# Substitutions in a nanobody against a GIY-YIG nuclease

The target is a bacterial GIY-YIG nuclease family protein.

Target sequence: MSKSTVTYLIHFERPIGNPDNPRGQAQHYIGCATGGHEGFRRRIEEHRKGAGARIMAFVTQTGISWDVVRTWEGTDFQIEKRLKAIHKAKRVCPICSQKKGDK

Starting nanobody, numbered sequentially along the chain: QVQLVESGGGLVQPGRSLRLSCAASGYSFIGFLMAWYRQAPGKQRELVASIRSSGRANYADSVKGRFTISRDNGKNTVYLQMNSLKPEDTAVYYCNVGYFDYWGQGTQVTVSS

A model of the two together, with the target as the first chain:
């Protein structure tokens, strides 16, 4: 059975969190699925159904549109750890980085 | 089992139009960013346009006002309408979803002056 992972970046159409507290807002989710492409597809279907990570369940249940905008394939979760250590998912989001002109 | 099949390319004179299509199979891509890229000989592949599930699109500056991306989620298909074609648009055009490392054969667009 394949042990490959898919790390993925989801972009929300609107930020979530308290509008009166900008530093408490988020517009991205970074996730990781084991089981290759098949495991990734199941994980995305869980998010679409509002059954999964707490943040994604909230986003889906409130009707906020979202898209998988980037994926990384690997044999472990080092990519997810590196992406989360950046603390700024917008740097690697093609939608957000394109708007600012930086890559 | 994911397959991406680009079509609609060809040889056209400057100022003419082409419509590209990309049919995706093996997986539903609702909820995925869909995009068109192009690669001219000796150059890196570059993003041309992208479209979200909401229908909101983004374009490279070089094609704004001339190219229009659209999608049909029911057919799992993305389109690129290319108007006012220029010799600089000559390239192999590829579609992509979610920036996966899946690339089809592409479709050649040649704009001959």
């Amino acid at each position: 059975m394949s042990k490959s992972t898919v790390t993925y970046l989801i972009h929300f159409e609107r930020p979530i969190g308290n509008p009166d507290n900008p530093r408490g807002q988020a517009q991205h989710y970074i996730g990781c699925a084991t089981g290759g492409h098949e495991g990734f597809r199941r994980r995305i279907e869980e998010h679409r159904k509002g059954a999964g990570a707490r943040i994604m369940a909230f986003v889906t249940q409130t009707g906020i549109s979202w898209d998988v905008v980037r994926t990384w394939e690997g044999t472990d979760f080092q990519i997810e750890k590196r992406l989360k250590a950046i603390h700024k998912a917008k740097r690697v989001c093609p939608i957000c980085s394109q708007k600012k002109g930086d890559k | 089992q994911v397959q991406l099949v680009e079509s609609g390319g060809g040889l056209v004179q400057p100022g003419r139009s082409l419509r590209l299509s990309c049919a995706a199979s093996g997986y539903s891509f609702i909820g995925f960013l869909m995009a068109w890229y192009r690669q001219a000989p000796g150059k890196q592949r570059e993003l041309v346009a992208s479209i979200r599930s909401s229908g909101r699109a983004n374009y490279a500056d070089s094609v704004k006002g001339r190219f229009t991306i659209s999608r049909d989620n029911g057919k799992n298909t993305v389109y690129l309408q290319m108007n006012s074609l220029k010799p600089e648009d000559t390239a192999v055009y590829y579609c992509n979803v979610g920036y996966f490392d899946y690339w089809g054969q592409g479709t050649q667009v040649t704009v001959s002056s």

All structures and binding effects here are computed predictions, with no experimental measurement behind them.

## Round 1

Q: What does Leu33→Ile do in the binder's CDR1?

A: Predicted binding is weaker. Leucine hydrogen-bonds through its backbone to target Val68 and rests against target Val69, Pro94 and Ile95. Isoleucine keeps all but Pro94, perhaps because it branches closer to the backbone, and CDR3 loses its bonds to target Thr71 and His37. The starting design remains the parent sequence.

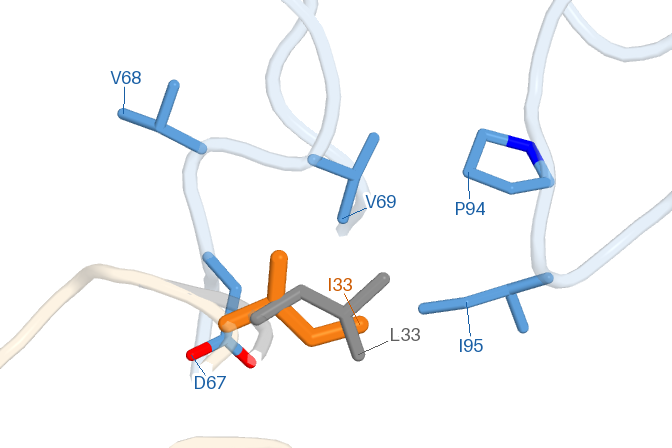
Leu33→Ile near target Val69, Pro94 and Ile95, with the old side chain gray, the new one orange and target residues blue. Each close-up shows one of several predicted models, with close polar atoms joined by dashes; some don't hold up in repeat predictions, and the text doesn't count them.

## Round 2

Q: How does Gly98→Ile, in CDR3, compare with the parent sequence?

A: The modelled interaction is about the same. Glycine's backbone bond to target Thr71 disappears, and isoleucine only grazes target Val69. New CDR1 backbone bonds to target Arg48 and Asp67 may compensate. The substitution is not kept.

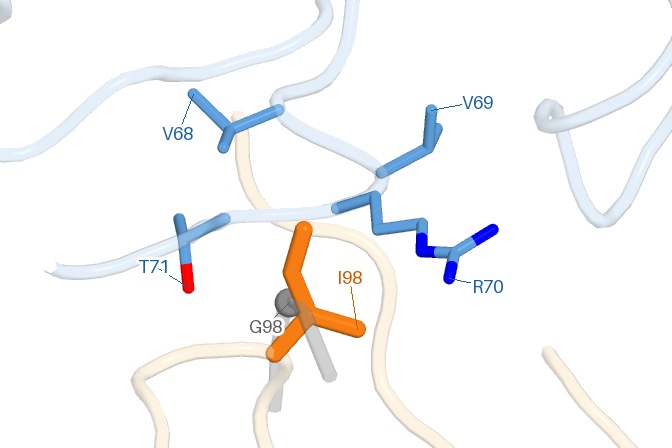
Gly98→Ile beside target Val69, Arg70 and Thr71.

## Round 3

Q: What follows from removing a CDR3 ring with Tyr99→Ala?

A: The change is predicted to be tolerated, with no gain. Tyrosine lies against target Arg70, whereas alanine makes a backbone hydrogen bond to target Thr71. The ring therefore seems dispensable, but the parent sequence keeps it.

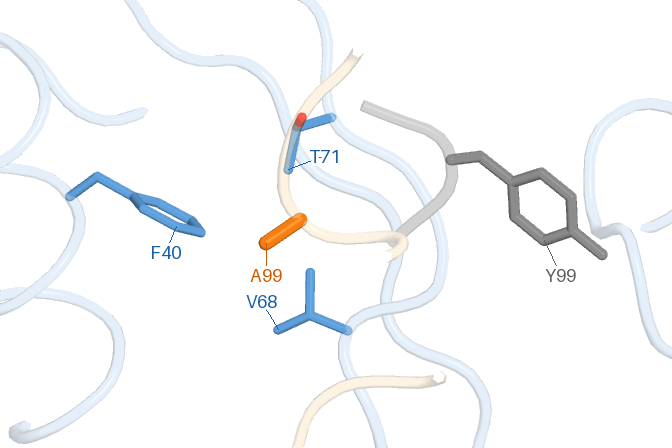
Tyr99→Ala near target Phe40, Val68 and Thr71, with the old binder laid onto the new pose.

## Round 4

Q: What happens with Phe29→Arg/Gly98→Ile, in CDR1 and CDR3?

A: The pair is expected to hurt and is dropped. Phe29 has no lasting target contact, and arginine merely brushes the like-charged target Arg48. Ile98 meets target Val69 and Arg70 but gives up the Thr71 bond, while binder Tyr102 leaves target His37. Since Gly98→Ile alone is neutral, suspicion falls on Arg29, possibly through charge repulsion.

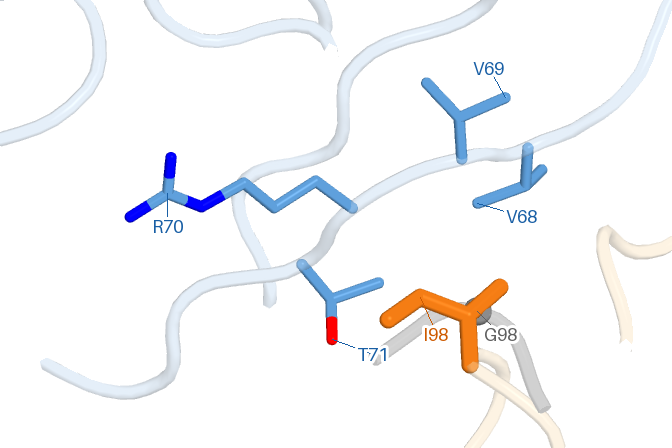
Gly98→Ile from this pair, beside target Val69, Arg70 and Thr71.

## Round 5

Q: What is the effect of a positive charge in CDR1, from Leu33→Arg?

A: The modelled interaction gets weaker, so leucine stays. The pose shifts, with arginine forming a salt bridge to target Asp102 and a backbone bond to target Asp67. These apparently fail to repay the loss of the backbone pairing with target Val68 and the hydrophobic contacts with Val69, Pro94 and Ile95.

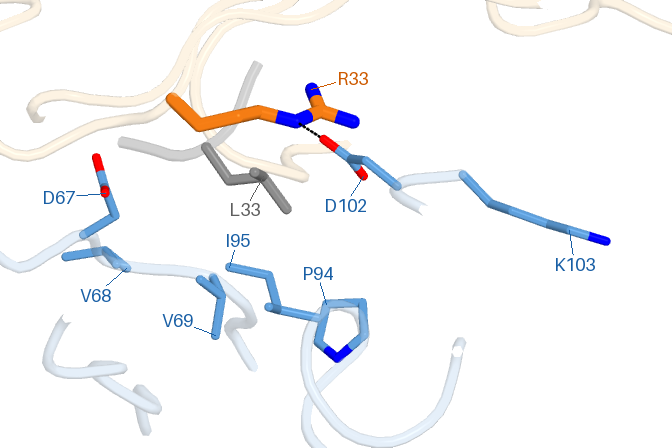
Leu33→Arg near target Asp67, Val68, Ile95 and Asp102.

## Round 6

Q: How do amide side chains fare in CDR1 and CDR3, with Leu33→Asn/Gly98→Gln?

A: Predicted binding is essentially unchanged. In a shifted pose, Asn33 trades leucine's contacts for one with target Asp67, and Gln98 finds no stable partner. New hydrogen bonds from binder Ser28 to target Arg48 and binder Ser54 to target Glu13 may offset the losses. Neither substitution is adopted.

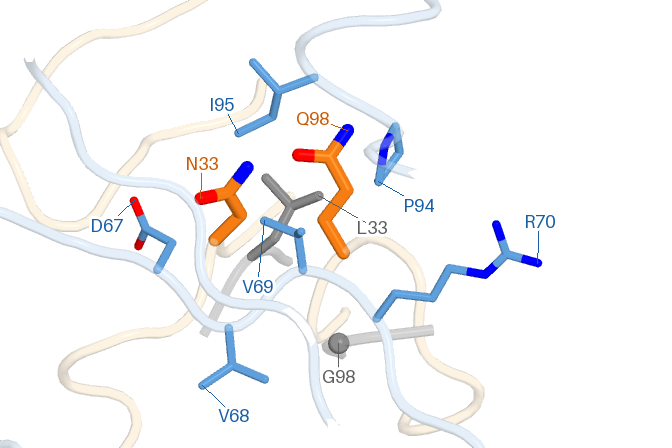
Leu33→Asn/Gly98→Gln near target Asp67, Val69, Arg70 and Ile95.

## Round 7

Q: What about a smaller hydrophobic residue in CDR1, Leu33→Val?

A: This is predicted to be damaging and is set aside. Valine may be too short to reach target Pro94 and Ile95 as leucine does, but the modelled pose is too uncertain to show it.

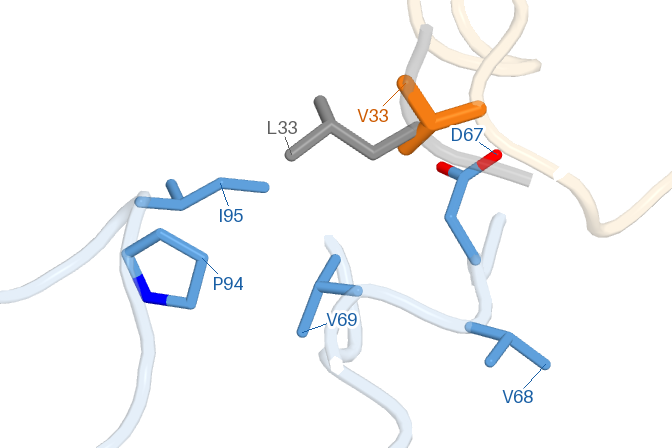
Leu33→Val near target Val69, Pro94 and Ile95.

## Round 8

Q: One position earlier in CDR1, what does Phe32→Leu do?

A: Predicted binding weakens, and phenylalanine is retained. Its ring sits against target Phe40 and Val68, a nonpolar surface that leucine might cover less well. The variant has no reliable pose against which to check that idea.

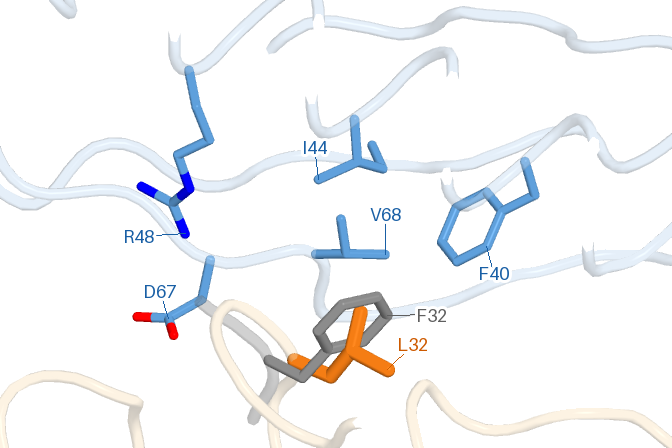
Phe32→Leu near target Phe40, Ile44 and Val68.

## Round 9

Q: How does CDR3 respond to Gly98→Arg?

A: The substitution is expected neither to help nor to hurt, and it is not kept. Arginine loses the backbone bond to target Thr71 and only skims target Val69 and Pro94. As with isoleucine, a large side chain seems to fit without adding much.

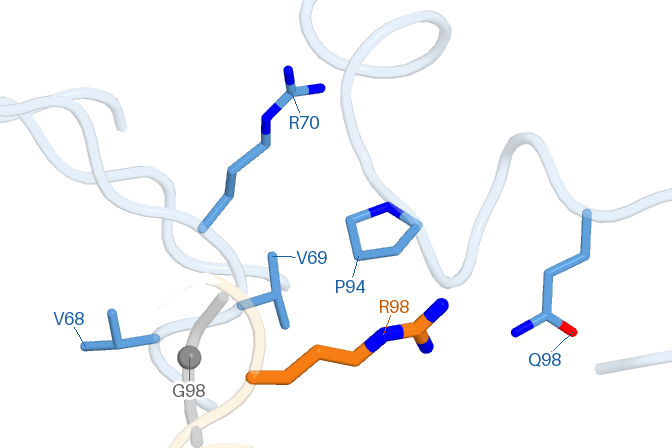
Gly98→Arg near target Val69, Arg70 and Pro94.

## Round 10

Q: What comes of Asn58→Ser in CDR2?

A: The modelled interaction holds steady. Asparagine has only glancing contact with target Ile95 and Gln98, and serine is similarly loose against target Asp102. The position appears peripheral, and the parent sequence stands.

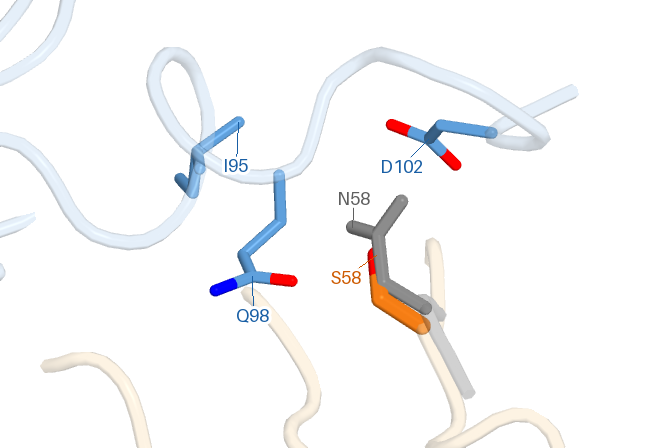
Asn58→Ser near target Ile95, Gln98 and Asp102.

## Round 11

Q: What results from Phe32→Leu/Arg56→Gln, in CDR1 and CDR2?

A: Predicted binding is much weaker, and the pair is discarded. It removes the ring facing target Phe40 and a positive charge lightly touching target Glu13. The drop exceeds that of Phe32→Leu alone, hinting that Arg56 contributes, but there is no trustworthy pose to explain it.

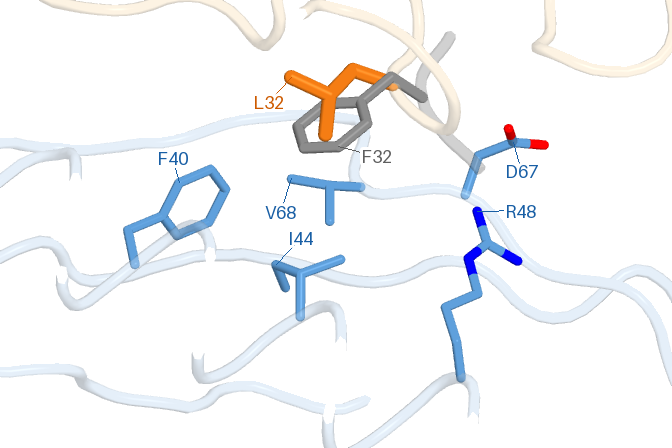
Phe32→Leu from this pair, near target Phe40, Ile44 and Val68.

## Round 12

Q: What does a negative charge do in CDR1, with Ser28→Asp?

A: The modelled interaction gets stronger. Serine has no consistent partner, while aspartate bonds through its backbone to target Arg48, whose positive charge plausibly suits an acidic neighbor. Binder Tyr99 also gains a bond to target Arg41, although binder Tyr102 loses one to target His37. This becomes the parent sequence.

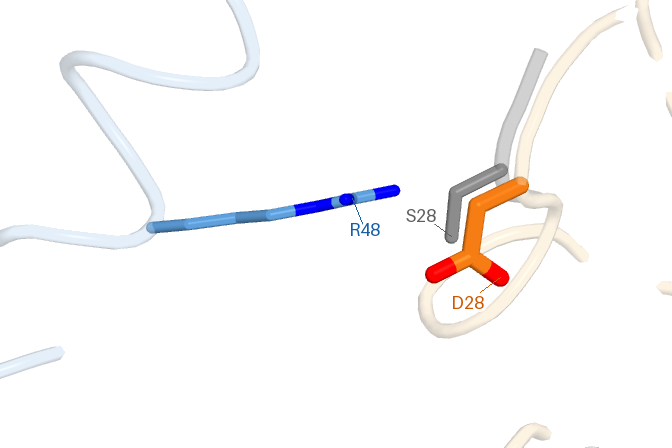
Ser28→Asp beside target Arg48.

## Round 13

Q: What changes when CDR1 gains a side chain through Gly31→Asn?

A: The substitution is predicted to be advantageous and joins the parent sequence. Asparagine preserves glycine's backbone pairing with target Val68, adds hydrogen bonds to target Arg48 and the Trp66 backbone, and leans on Trp66. An amide can both donate and accept hydrogen bonds, which probably suits this spot and outweighs binder Ile30's lost bond to target Arg48.

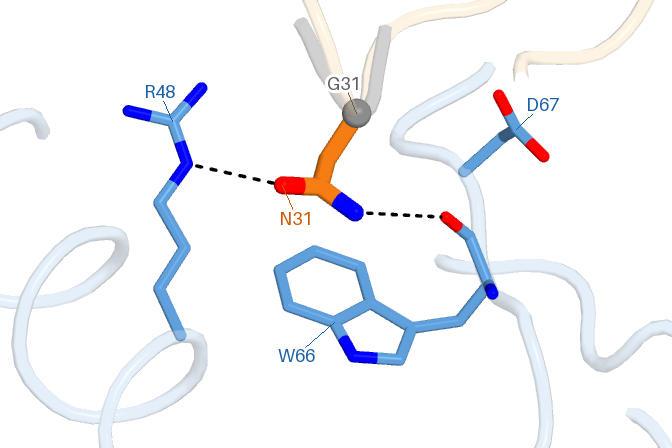
Gly31→Asn among target Arg48, Trp66 and Asp67.

## Round 14

Q: How does Arg52→His play out in CDR2?

A: It is expected to hurt, so arginine stays. Arginine forms a salt bridge with target Glu13 and lies along target Asp67 and Ile95. Histidine, shorter and mostly uncharged, engages only Asp67, and binder Asn31 loses its hold on target Trp66. Both reach and charge seem to matter here.

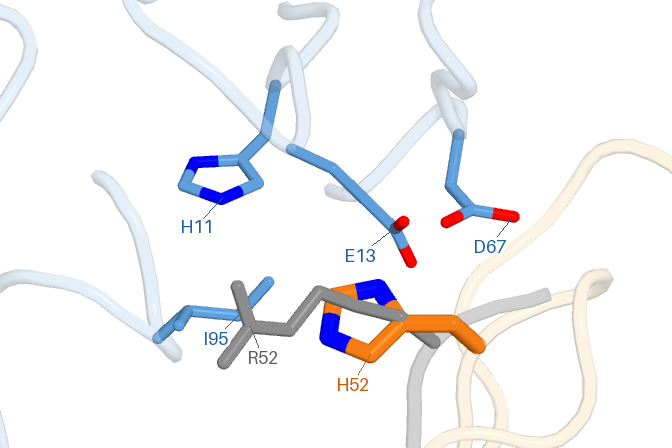
Arg52→His near target Glu13, Asp67 and Ile95.

## Round 15

Q: What is the outcome of Ser53→Thr/Tyr99→Gly, in CDR2 and CDR3?

A: Predicted binding is stronger, and both substitutions enter the parent sequence. Threonine keeps serine's hydrogen bonds to target Asp67. Glycine gives up tyrosine's contacts with target Phe40 and Arg41, only brushing Val69, Arg70 and Thr71. Meanwhile binder Gly26, Tyr27 and Ile30 gain contacts with target Arg41, His37 and Arg48, respectively. Removing the ring may let CDR1 settle closer, but neither substitution is tested alone.

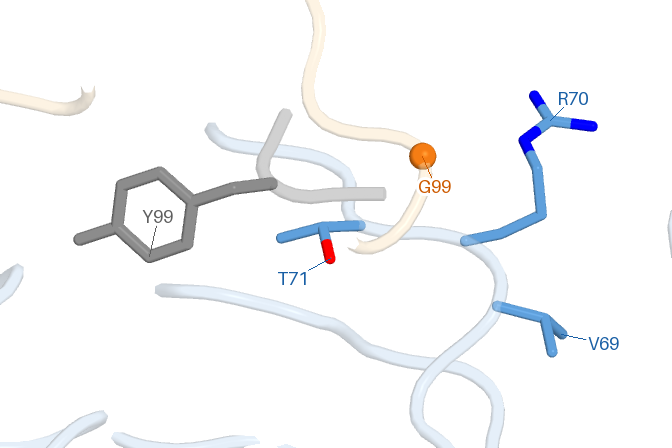
Tyr99→Gly beside target Val69, Arg70 and Thr71, with the old binder laid onto the new pose.

## Round 16

Q: What do Phe32→Tyr/Arg52→Phe bring to CDR1 and CDR2?

A: The modelled interaction gets far weaker, and the parent sequence is unchanged. Tyr32 keeps target Phe40 but loses Ile44 and Val68, perhaps because its hydroxyl fits poorly among nonpolar groups. Phe52 touches target His11, Asp67 and Ile95 but cannot form the Glu13 salt bridge. Binder Gly26 and Tyr27 also lose contacts. Either substitution, or both, could be responsible.

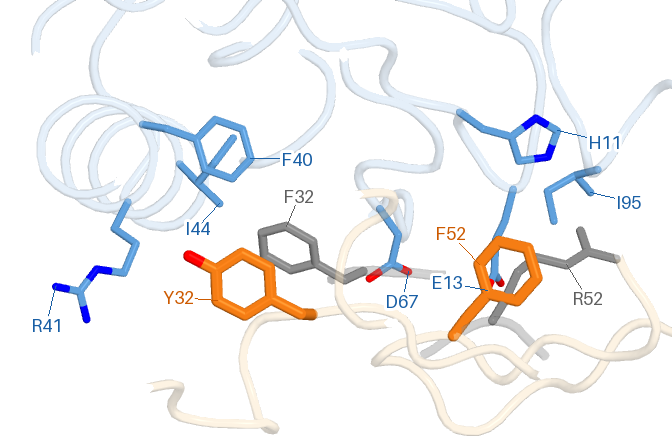
Phe32→Tyr/Arg52→Phe near target His11, Glu13, Phe40 and Ile44.

## Round 17

Q: And Leu33→Val/Phe100→Tyr, in CDR1 and CDR3?

A: This pair is predicted to be severely damaging and is not carried forward. Valine keeps target Val68 and Val69 but no longer reaches Pro94 or Ile95. Tyr100 stays on target Thr71 while exchanging Phe40 for Glu73. Lost hydrophobic contact is a likely cause. Valine is also unfavorable alone in an earlier parent sequence, so tyrosine's share is unclear.

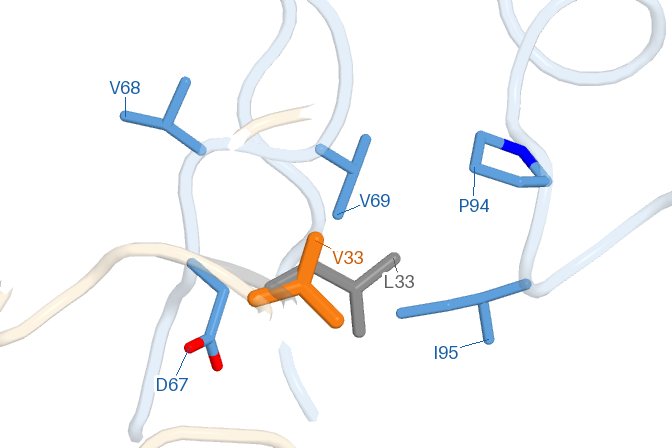
Leu33→Val from this pair, near target Val69, Pro94 and Ile95.

## Round 18

Q: What does Gly55→Leu do in CDR2?

A: Predicted binding stays about level, and glycine is kept. Neither residue makes a persistent contact with the target, so the added hydrophobic group seems to have nothing to bury against.

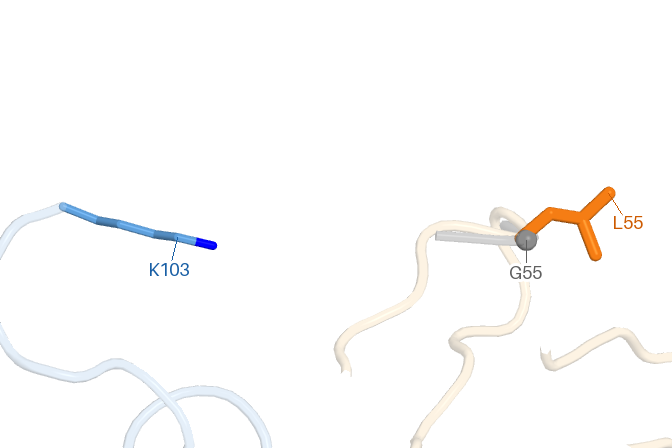
Gly55→Leu with target Lys103.

## What this target wants from a binder

The best design carries Ser28→Asp/Gly31→Asn/Ser53→Thr/Tyr99→Gly. Its predicted binding is much stronger than that of the starting nanobody, and its interface is modelled with confidence.

Final sequence: QVQLVESGGGLVQPGRSLRLSCAASGYDFINFLMAWYRQAPGKQRELVASIRTSGRANYADSVKGRFTISRDNGKNTVYLQMNSLKPEDTAVYYCNVGGFDYWGQGTQVTVSS

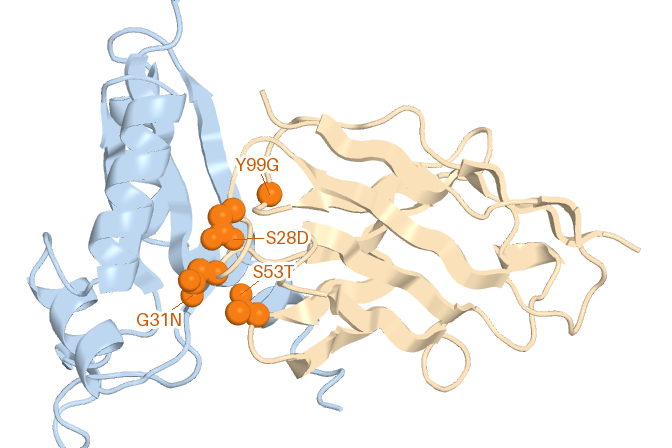
The final complex, with the target pale blue, the binder pale orange and side chains that differ from the start as orange spheres.

The predictions favor a binder that pairs its backbone with the target's strand, through positions 31 and 33 at target Val68 and Gly98 at target Arg70 and Thr71. Beside this they favor nonpolar side chains: binder Phe32 against target Phe40, Ile44 and Val68, and binder Leu33 reaching target Pro94 and Ile95. Binder Tyr27, Phe100 and Tyr102 add aromatic contacts around target His37 and Phe40.

The preferred polar groups complement the target's charges. Binder Asp28, which forms a salt bridge in the final model, and Asn31 both engage target Arg48. Binder Arg52 and Arg56 pair with target Glu13, and the hydroxyl-bearing Thr53 bonds to target Asp67. Binder position 99 needs no large side chain, and the substitutions tried alone at 55, 58 and 98 make little difference.

The predictions argue against replacing binder Phe32 or Arg52, against isoleucine, valine or arginine at position 33, and, more tentatively, against a positive charge near target Arg48.